Engineer: An asparagine ringed by antibody side chains marks this site on the DUF3892 domain-containing protein from Enterobacterales.

The target sequence is: MSEHQVLCINKSNRQSAHERITHIGGKNADGTRWKLTQQEAISGIESGKWRFYVNAGGHSVWVIVAVSASGNKYLKTQNDGEQPNNLLSLPECA

The starting antibody Fv is: VH: EVQLVQSGAEVKKPGSSVKVSCKASGGTFSNLAVSWVRQAPGQGLEWMGVIFPDEGSTNYAQKFQGRVTITADESTSTAYMELSSLRSEDTAVYYCARSAEDEDAWSLAYWGQGTLVTVSS VL: NFMLTQPHSVSESPGKTVTISCTRSSGSIDRSEVQWYQQRPGSAPTTVIYENSKRASGVPDRFSGSIDSSSNSASLTISGLKTEDEADYYCQSLDSSTNALVFGGGTKLTVL

Predicted complex (target, then binder):
Amino acid sequence: MSEHQVLCINKSNRQSAHERITHIGGKNADGTRWKLTQQEAISGIESGKWRFYVNAGGHSVWVIVAVSASGNKYLKTQNDGEQPNNLLSLPECA
Amino acid sequence: EVQLVQSGAEVKKPGSSVKVSCKASGGTFSNLAVSWVRQAPGQGLEWMGVIFPDEGSTNYAQKFQGRVTITADESTSTAYMELSSLRSEDTAVYYCARSAEDEDAWSLAYWGQGTLVTVSS
Amino acid sequence: NFMLTQPHSVSESPGKTVTISCTRSSGSIDRSEVQWYQQRPGSAPTTVIYENSKRASGVPDRFSGSIDSSSNSASLTISGLKTEDEADYYCQSLDSSTNALVFGGGTKLTVL
Repeated sequence: MSEHQVLCINKSNRQSAHERITHIGGKNADGTRWKLTQQEAISGIESGKWRFYVNAGGHSVWVIVAVSASGNKYLKTQNDGEQPNNLLSLPECA
Repeated sequence: EVQLVQSGAEVKKPGSSVKVSCKASGGTFSNLAVSWVRQAPGQGLEWMGVIFPDEGSTNYAQKFQGRVTITADESTSTAYMELSSLRSEDTAVYYCARSAEDEDAWSLAYWGQGTLVTVSS
Repeated sequence: NFMLTQPHSVSESPGKTVTISCTRSSGSIDRSEVQWYQQRPGSAPTTVIYENSKRASGVPDRFSGSIDSSSNSASLTISGLKTEDEADYYCQSLDSSTNALVFGGGTKLTVL
């Protein structure tokens, strides 16, 4: 399992939690960029292939798979006792 | 504020079925998930399954797959749990529970009062 | 698929602090969030902590929740214990790969 920092997201204009984020992305150690659809990221987390985090306010929080009231999987940041979902505050991926 | 009101206690024979109702009041039933959780006497909480009323989709704990059916009737704001092929170890209090509207489906903010189902010969 | 293990019972005197542990058997505790429920005798459970550390409405701030990745566990801490805190406490998490809720075995808190 490898750990990756999320530096950016892409959003839709939809209101639902499971549709609002379309992609997450970041930068590899060698400087190249990566981008995944939300579903690809969810699949990687659930299979144990990847783990993602966001750096917020000088500390890291894990990205986890959540389930909406309608039964749809989506990504959010784990509550660490300090901040709301920091994934949505990230800039857009190029 | 949402309240979940369940049907009354039942006494059943082994091999029969039971259907427990859970009616929402004081709010909307709408698209929010409803989970069913049971508690045998002196034991802990055991999740049985969930229904998502908007889609009508269900997911059941492996232990109950094939014996449990969870349904919902949005016109009456009522969810149902039916457990078949009852055995003595199914004696328990059965709870319905659901999340708050703005929370994840799995933070069970509202609980029914519980329905005692006794299975005896 | 995983289990959540809690101590069967804990006890402590009024005014003191107690911590109830909740250890995940496989996979990381960080993969989902932990809820805590209080159940007084003869009553339905009520939520005290959700999303690891958020207090439910009306729950006093002497209740707190936390996660420890190194021990793969969650904790419920109750400071300034009162006799009214005597209850059973359950942790709960989601197995997102199966969309199944997992409850801990429960802990009986006695306030002596």

Analyst: That is target Asn79, which meets light CDR-L1 and CDR-L2. Nearby, target Lys76 pairs with acidic residues from both chains, while the heavy chain covers target Val67 to Gly71. Numbering is sequential along each chain. All structures and outcomes here are computed, not measured.

Engineer: How does heavy F52W + light R31N alter the interaction?

Analyst: The predicted interaction is greatly diminished. Heavy Phe52 rests against target Ser70 and Gly71, while light Arg31 only grazes the target. The variant has no reliable pose. Tryptophan may be too bulky for that loop, but either substitution could be responsible.

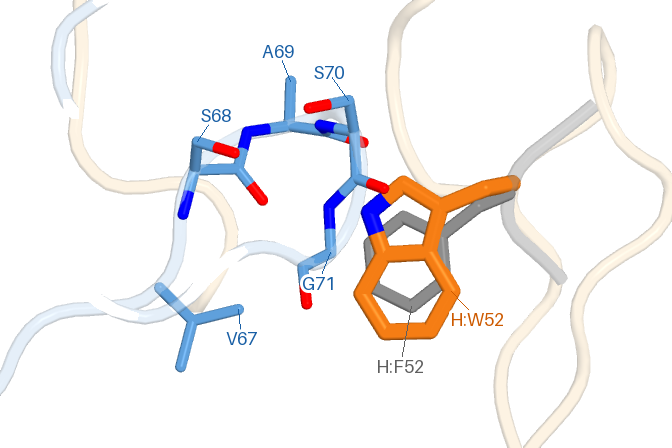
Heavy F52W overlaid on the earlier pose near target Val67 to Gly71, with the old side chain gray, the new one orange and target residues blue. Here and below, any dashes link polar atoms that lie close in one sampled model; the description keeps to bonds found in a majority of the models.

Engineer: How does light S96M compare with the starting design?

Analyst: It probably underperforms it. Light Ser96 hydrogen-bonds through its backbone to target Lys73. Methionine could in principle keep that bond, yet the variant cannot be placed confidently, suggesting limited room for a long side chain.

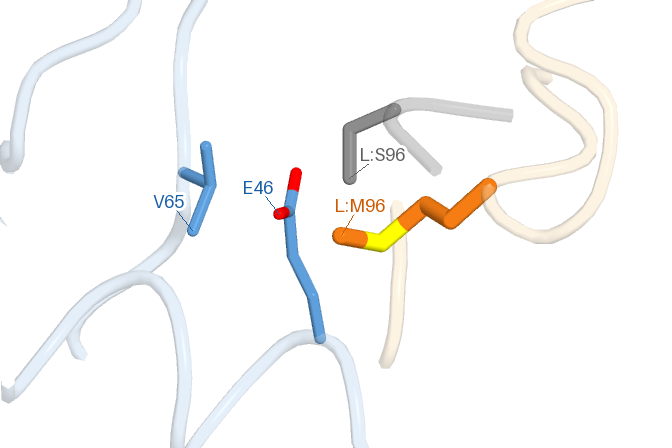
Light S96M beside target Glu46 and Val65.

Engineer: Does light N52D leave the target bound more firmly?

Analyst: No, far less firmly in the prediction. Light Asn52 hydrogen-bonds to the backbone of target Asn79. Aspartate lacks the amide's hydrogen donor and adds charge beside light Glu51, which may explain why no dependable pose emerges.

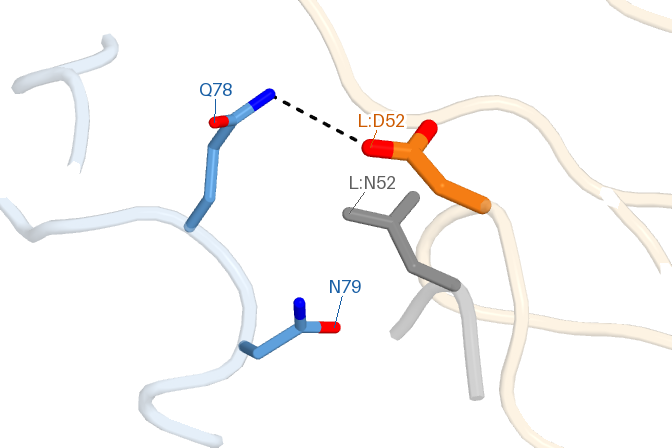
Light N52D beside target Gln78 and Asn79.

Engineer: Where does light D30G belong: stronger binder, weaker binder or no change?

Analyst: A much weaker binder, as modelled. Light Asp30 forms a salt bridge with target Arg51, and both lies against and hydrogen-bonds to target Trp62. Glycine has no side chain to offer either, and the pose becomes uncertain.

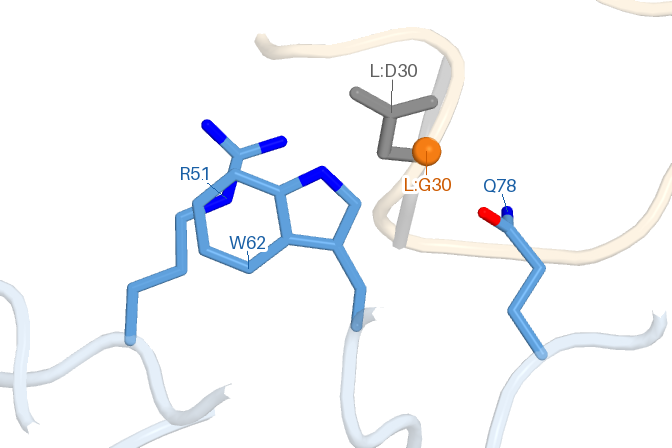
Light D30G near target Arg51, Trp62 and Gln78.

Engineer: Quick check on heavy W106F: gain, loss or wash?

Analyst: A predicted gain, and it becomes the working design. Both rings pack from CDR-H3 against target Val67, and the smaller may fit more comfortably. The contacts don't settle it, particularly as light Ser28 loses its hydrogen bond to target Arg51.

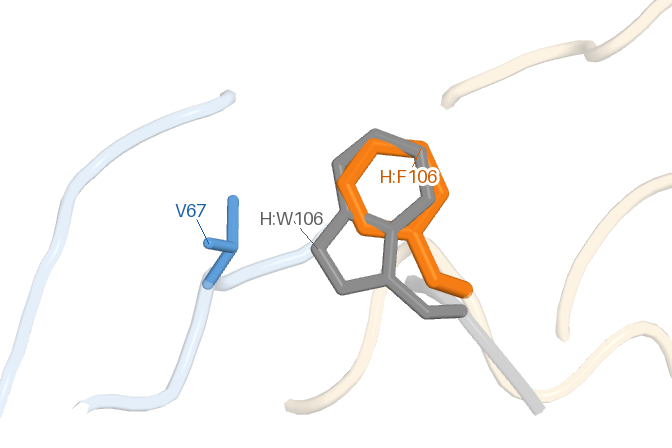
Heavy W106F beside target Val67.

Engineer: Does light D30I + R31S compromise binding relative to that working design?

Analyst: Yes, it is expected to. Light Asp30 now touches target Trp62 and hydrogen-bonds to target Gln78; isoleucine keeps both partners, bonding through its backbone, and also meets target Arg51. Light Arg31 hydrogen-bonds to the backbone of target Ile45, whereas serine only brushes the surface. Losing that bond may outweigh removing a like charge near target Arg51, though neither substitution is isolated.

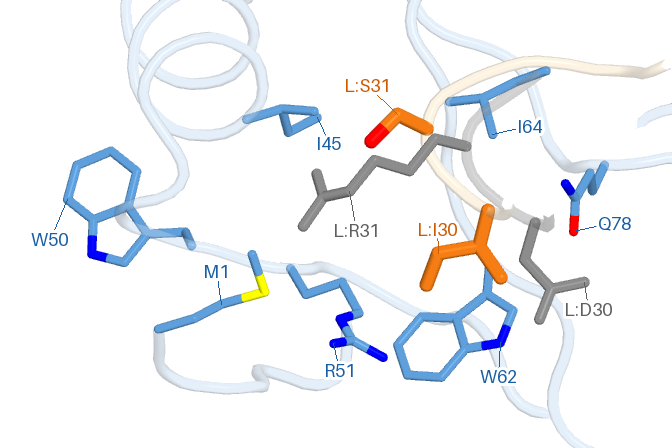
Light D30I + R31S near target Ile45, Arg51, Trp62 and Gln78.

Engineer: What does heavy F52Y + light D30G do to the interaction?

Analyst: It diminishes the computed interaction. Heavy Tyr52 covers target Ser70 and Gly71 as phenylalanine does. Light Gly30 bonds to target Gln78 through its backbone but gives up target Trp62. Its earlier result makes glycine the likelier cause, without clearing tyrosine.

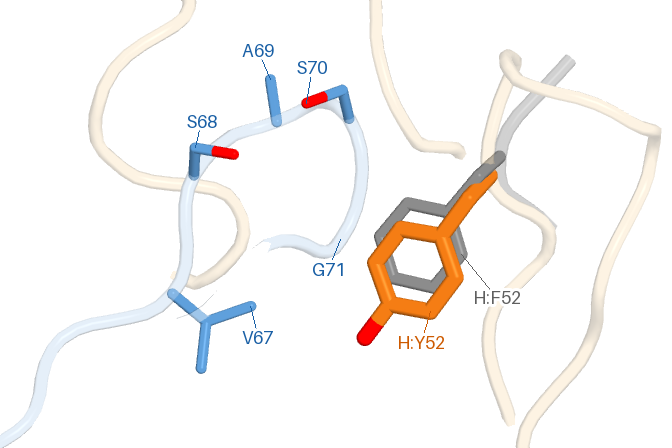
Heavy F52Y beside target Val67 to Gly71.

Engineer: How does heavy F52S + light S96T compare with the working design?

Analyst: It probably underperforms by a wide margin, with no trustworthy pose. Serine removes the ring lying on target Ser70 and Gly71. Threonine adds a branch where light Ser96 now fits against target Val65 and hydrogen-bonds to target Glu46 and Lys73. Lost packing and crowding are both plausible.

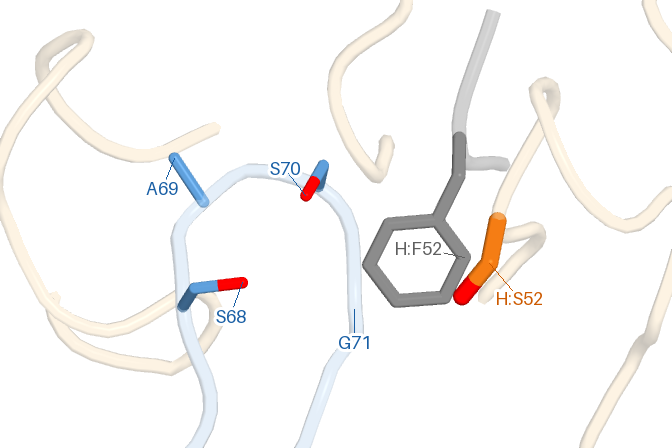
Heavy F52S beside target Ser68 to Gly71.

Engineer: Is the target held more firmly with heavy V34I?

Analyst: Yes, the prediction is firmer binding, so it joins heavy W106F in the working design. Neither side chain makes steady contact with the target. The extra carbon might improve packing beneath the heavy loops, but that is conjecture.

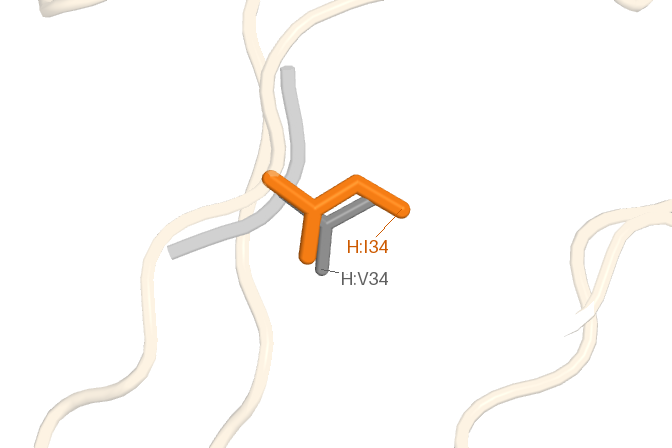
Heavy V34I, with no target residue close enough to draw.

Engineer: Is heavy D104M + light S32Y stronger, weaker or unchanged?

Analyst: Predicted to be much weaker. Heavy Asp104 hydrogen-bonds to target Tyr74 and pairs with target Lys76, while light Ser32 skims target Ile64 and Gln78. The variant has no settled pose. It removes a charge and adds bulk at once, so the causes cannot be separated.

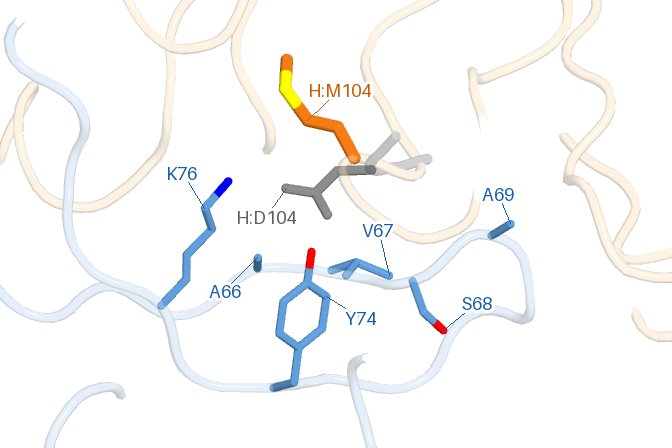
Heavy D104M near target Val67, Tyr74 and Lys76.

Engineer: Heavy D104P + light L101W: gain, loss or wash?

Analyst: A large computed loss, without a reliable placement. Proline removes the same aspartate contacts and constrains the CDR-H3 backbone. Light Leu101 has no consistent target contact, but tryptophan there could disturb the antibody's own packing. Either could reshape the binding surface.

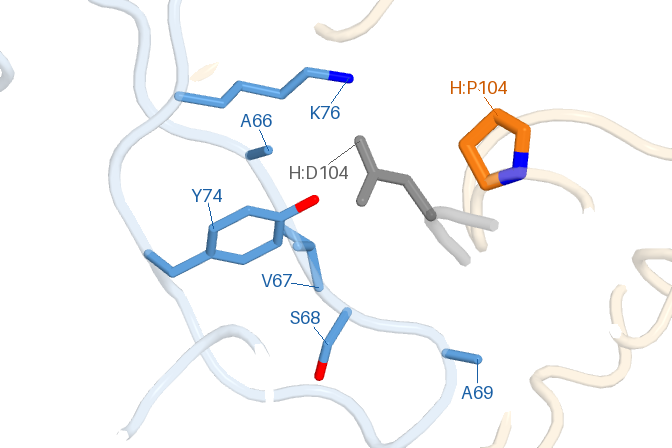
Heavy D104P overlaid on the earlier pose near target Val67, Tyr74 and Lys76.

Engineer: Does heavy S57T compromise binding?

Analyst: Yes, severely, according to the prediction. Neither serine nor threonine at this CDR-H2 position keeps contact with the target, so the contacts leave the result unexplained.

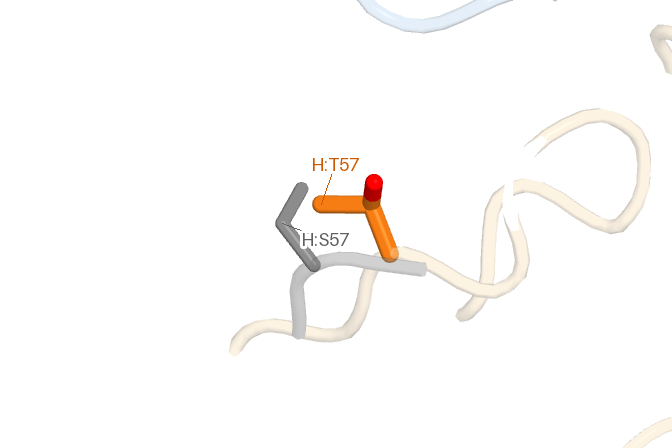
Heavy S57T, with no target residue close enough to draw.

Engineer: How does light S96K alter the interaction?

Analyst: The modelled interaction is sharply diminished. Light Ser96 sits against target Val65, its backbone bonded to target Lys73, and lysine leaves the pose unresolved. As with methionine, length may be the problem, perhaps compounded by positive charge near target Lys73.

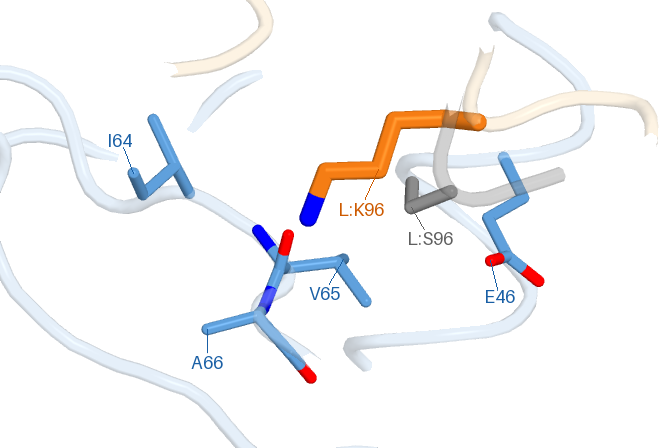
Light S96K overlaid on the earlier pose near target Glu46 and Ile64 to Ala66.

Engineer: How does heavy L32V + light L94Y fare against the working design?

Analyst: It probably outperforms it, and both substitutions carry forward. The shorter heavy Val32 draws back from target Ala69, while light Tyr94 packs against target Val67 as leucine does. Heavy Glu55 gains contact with target Ser70, light Ser96 with target Glu46, and the light Ser32 backbone bonds to target Gln78. Heavy Asp104 loses its bonds to target Tyr74 and Lys76. The interface seems to resettle, and neither substitution can take sole credit.

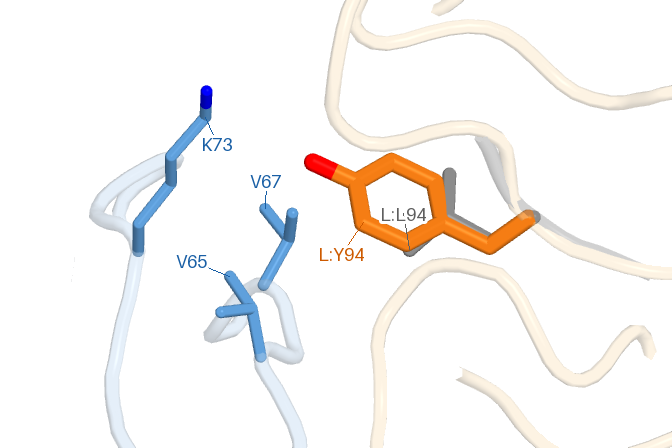
Light L94Y near target Val65, Val67 and Lys73.

Engineer: On this background, does light D30G hold the target more firmly?

Analyst: No, it is expected to hold less firmly. Light Asp30 lies against target Trp62, and glycine trades that for a backbone hydrogen bond to target Gln78. The side chain seems useful even without its original salt bridge.

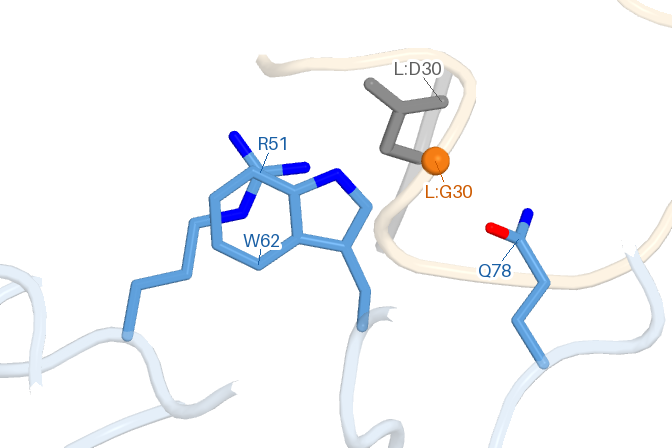
Light D30G beside target Arg51, Trp62 and Gln78.

Engineer: Which bin takes heavy S99P: stronger, weaker or no change?

Analyst: Weaker, by prediction. Heavy Ser99 has no steady contact, whereas proline reaches target Ala69. Heavy Asn31 and Ala33 gain backbone bonds to target Ser70 and Ala69, and heavy Asp104 regains its bond to target Tyr74. However, heavy Phe52 loses its packing on target Ala69, as does heavy Glu55 on target Ser70. That loss, or strain from proline, may outweigh the new bonds.

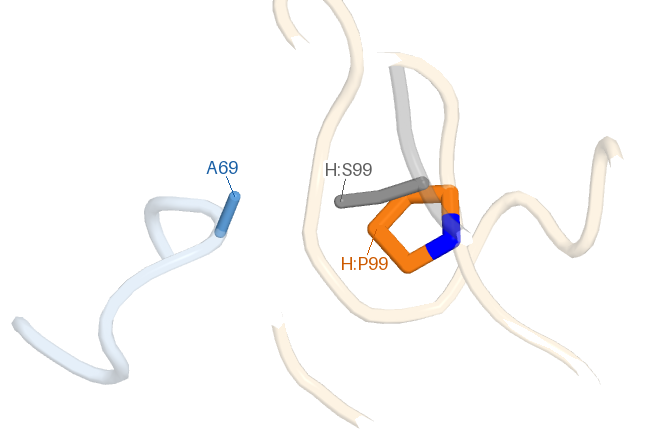
Heavy S99P beside target Ala69.

Engineer: Is heavy D104R a gain, a loss or a wash?

Analyst: A large predicted loss. Heavy Asp104 now only grazes target Ala66, Val67 and Tyr74, yet arginine yields no credible pose. With no salt bridge left to break, bulk or positive charge near the target's lysines is a likelier explanation.

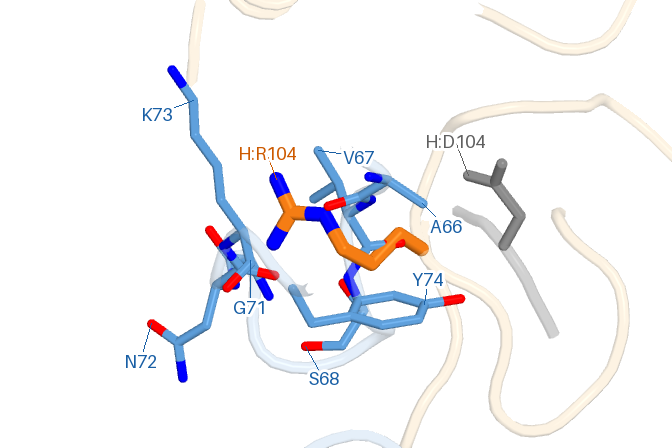
Heavy D104R overlaid on the earlier pose near target Ala66, Val67, Lys73 and Tyr74.

Engineer: Does heavy D104H + light E33Y compromise binding?

Analyst: Yes, modelled binding falls steeply and the pose is uncertain. Light Glu33 pairs with target Lys76, lies against target Ile64 and Gln78, and bonds to the backbone of target Asn79. Tyrosine would plausibly disrupt that network, but replacing the lightly engaged heavy Asp104 may contribute too.

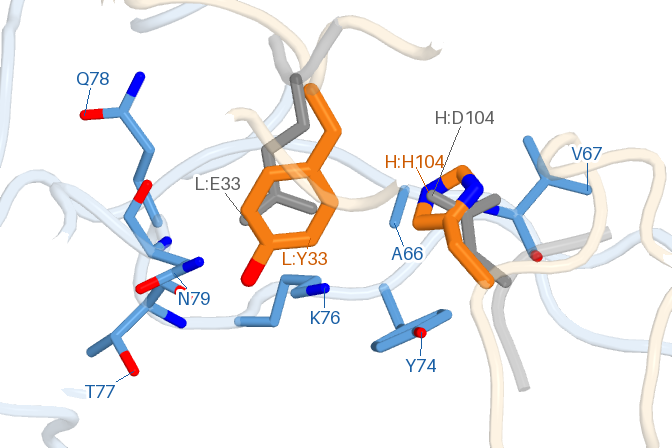
Light E33Y + heavy D104H overlaid on the earlier pose near target Tyr74, Lys76, Gln78 and Asn79.

Engineer: Which design comes out best overall?

Analyst: The one carrying heavy L32V + V34I + W106F and light L94Y. It is predicted to bind far better than the start, with moderate confidence in its interface.

Its sequence is: VH: EVQLVQSGAEVKKPGSSVKVSCKASGGTFSNVAISWVRQAPGQGLEWMGVIFPDEGSTNYAQKFQGRVTITADESTSTAYMELSSLRSEDTAVYYCARSAEDEDAFSLAYWGQGTLVTVSS VL: NFMLTQPHSVSESPGKTVTISCTRSSGSIDRSEVQWYQQRPGSAPTTVIYENSKRASGVPDRFSGSIDSSSNSASLTISGLKTEDEADYYCQSYDSSTNALVFGGGTKLTVL

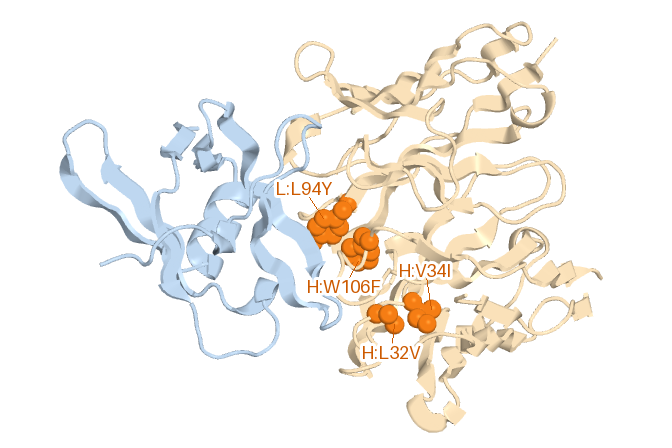
The final complex, with the target pale blue, the binder pale orange and side chains that differ from the start as orange spheres.

Engineer: What does this target want from a binder?

Analyst: The predictions favor aromatic packing around target Val67, from heavy Phe52, heavy Phe106 and light Tyr94, alongside a backbone hydrogen bond from heavy Ala105. Phenylalanine is preferred to tryptophan at heavy 106, while light Tyr94 is supported only together with heavy Val32. Away from the contacts, isoleucine is preferred to valine at heavy 34.

On the polar side, they favor keeping light Glu33 and Glu51 against target Lys76, a neutral amide at light 52 for the backbone of target Asn79, and light Asp30 beside target Trp62. Light 96 appears to need a small side chain such as serine, and no variant that replaces heavy Asp104 does as well as keeping it.

They argue against long side chains at light 96, glycine at light 30, aspartate at light 52, arginine at heavy 104, proline at heavy 99 and, for no evident reason, threonine at heavy 57.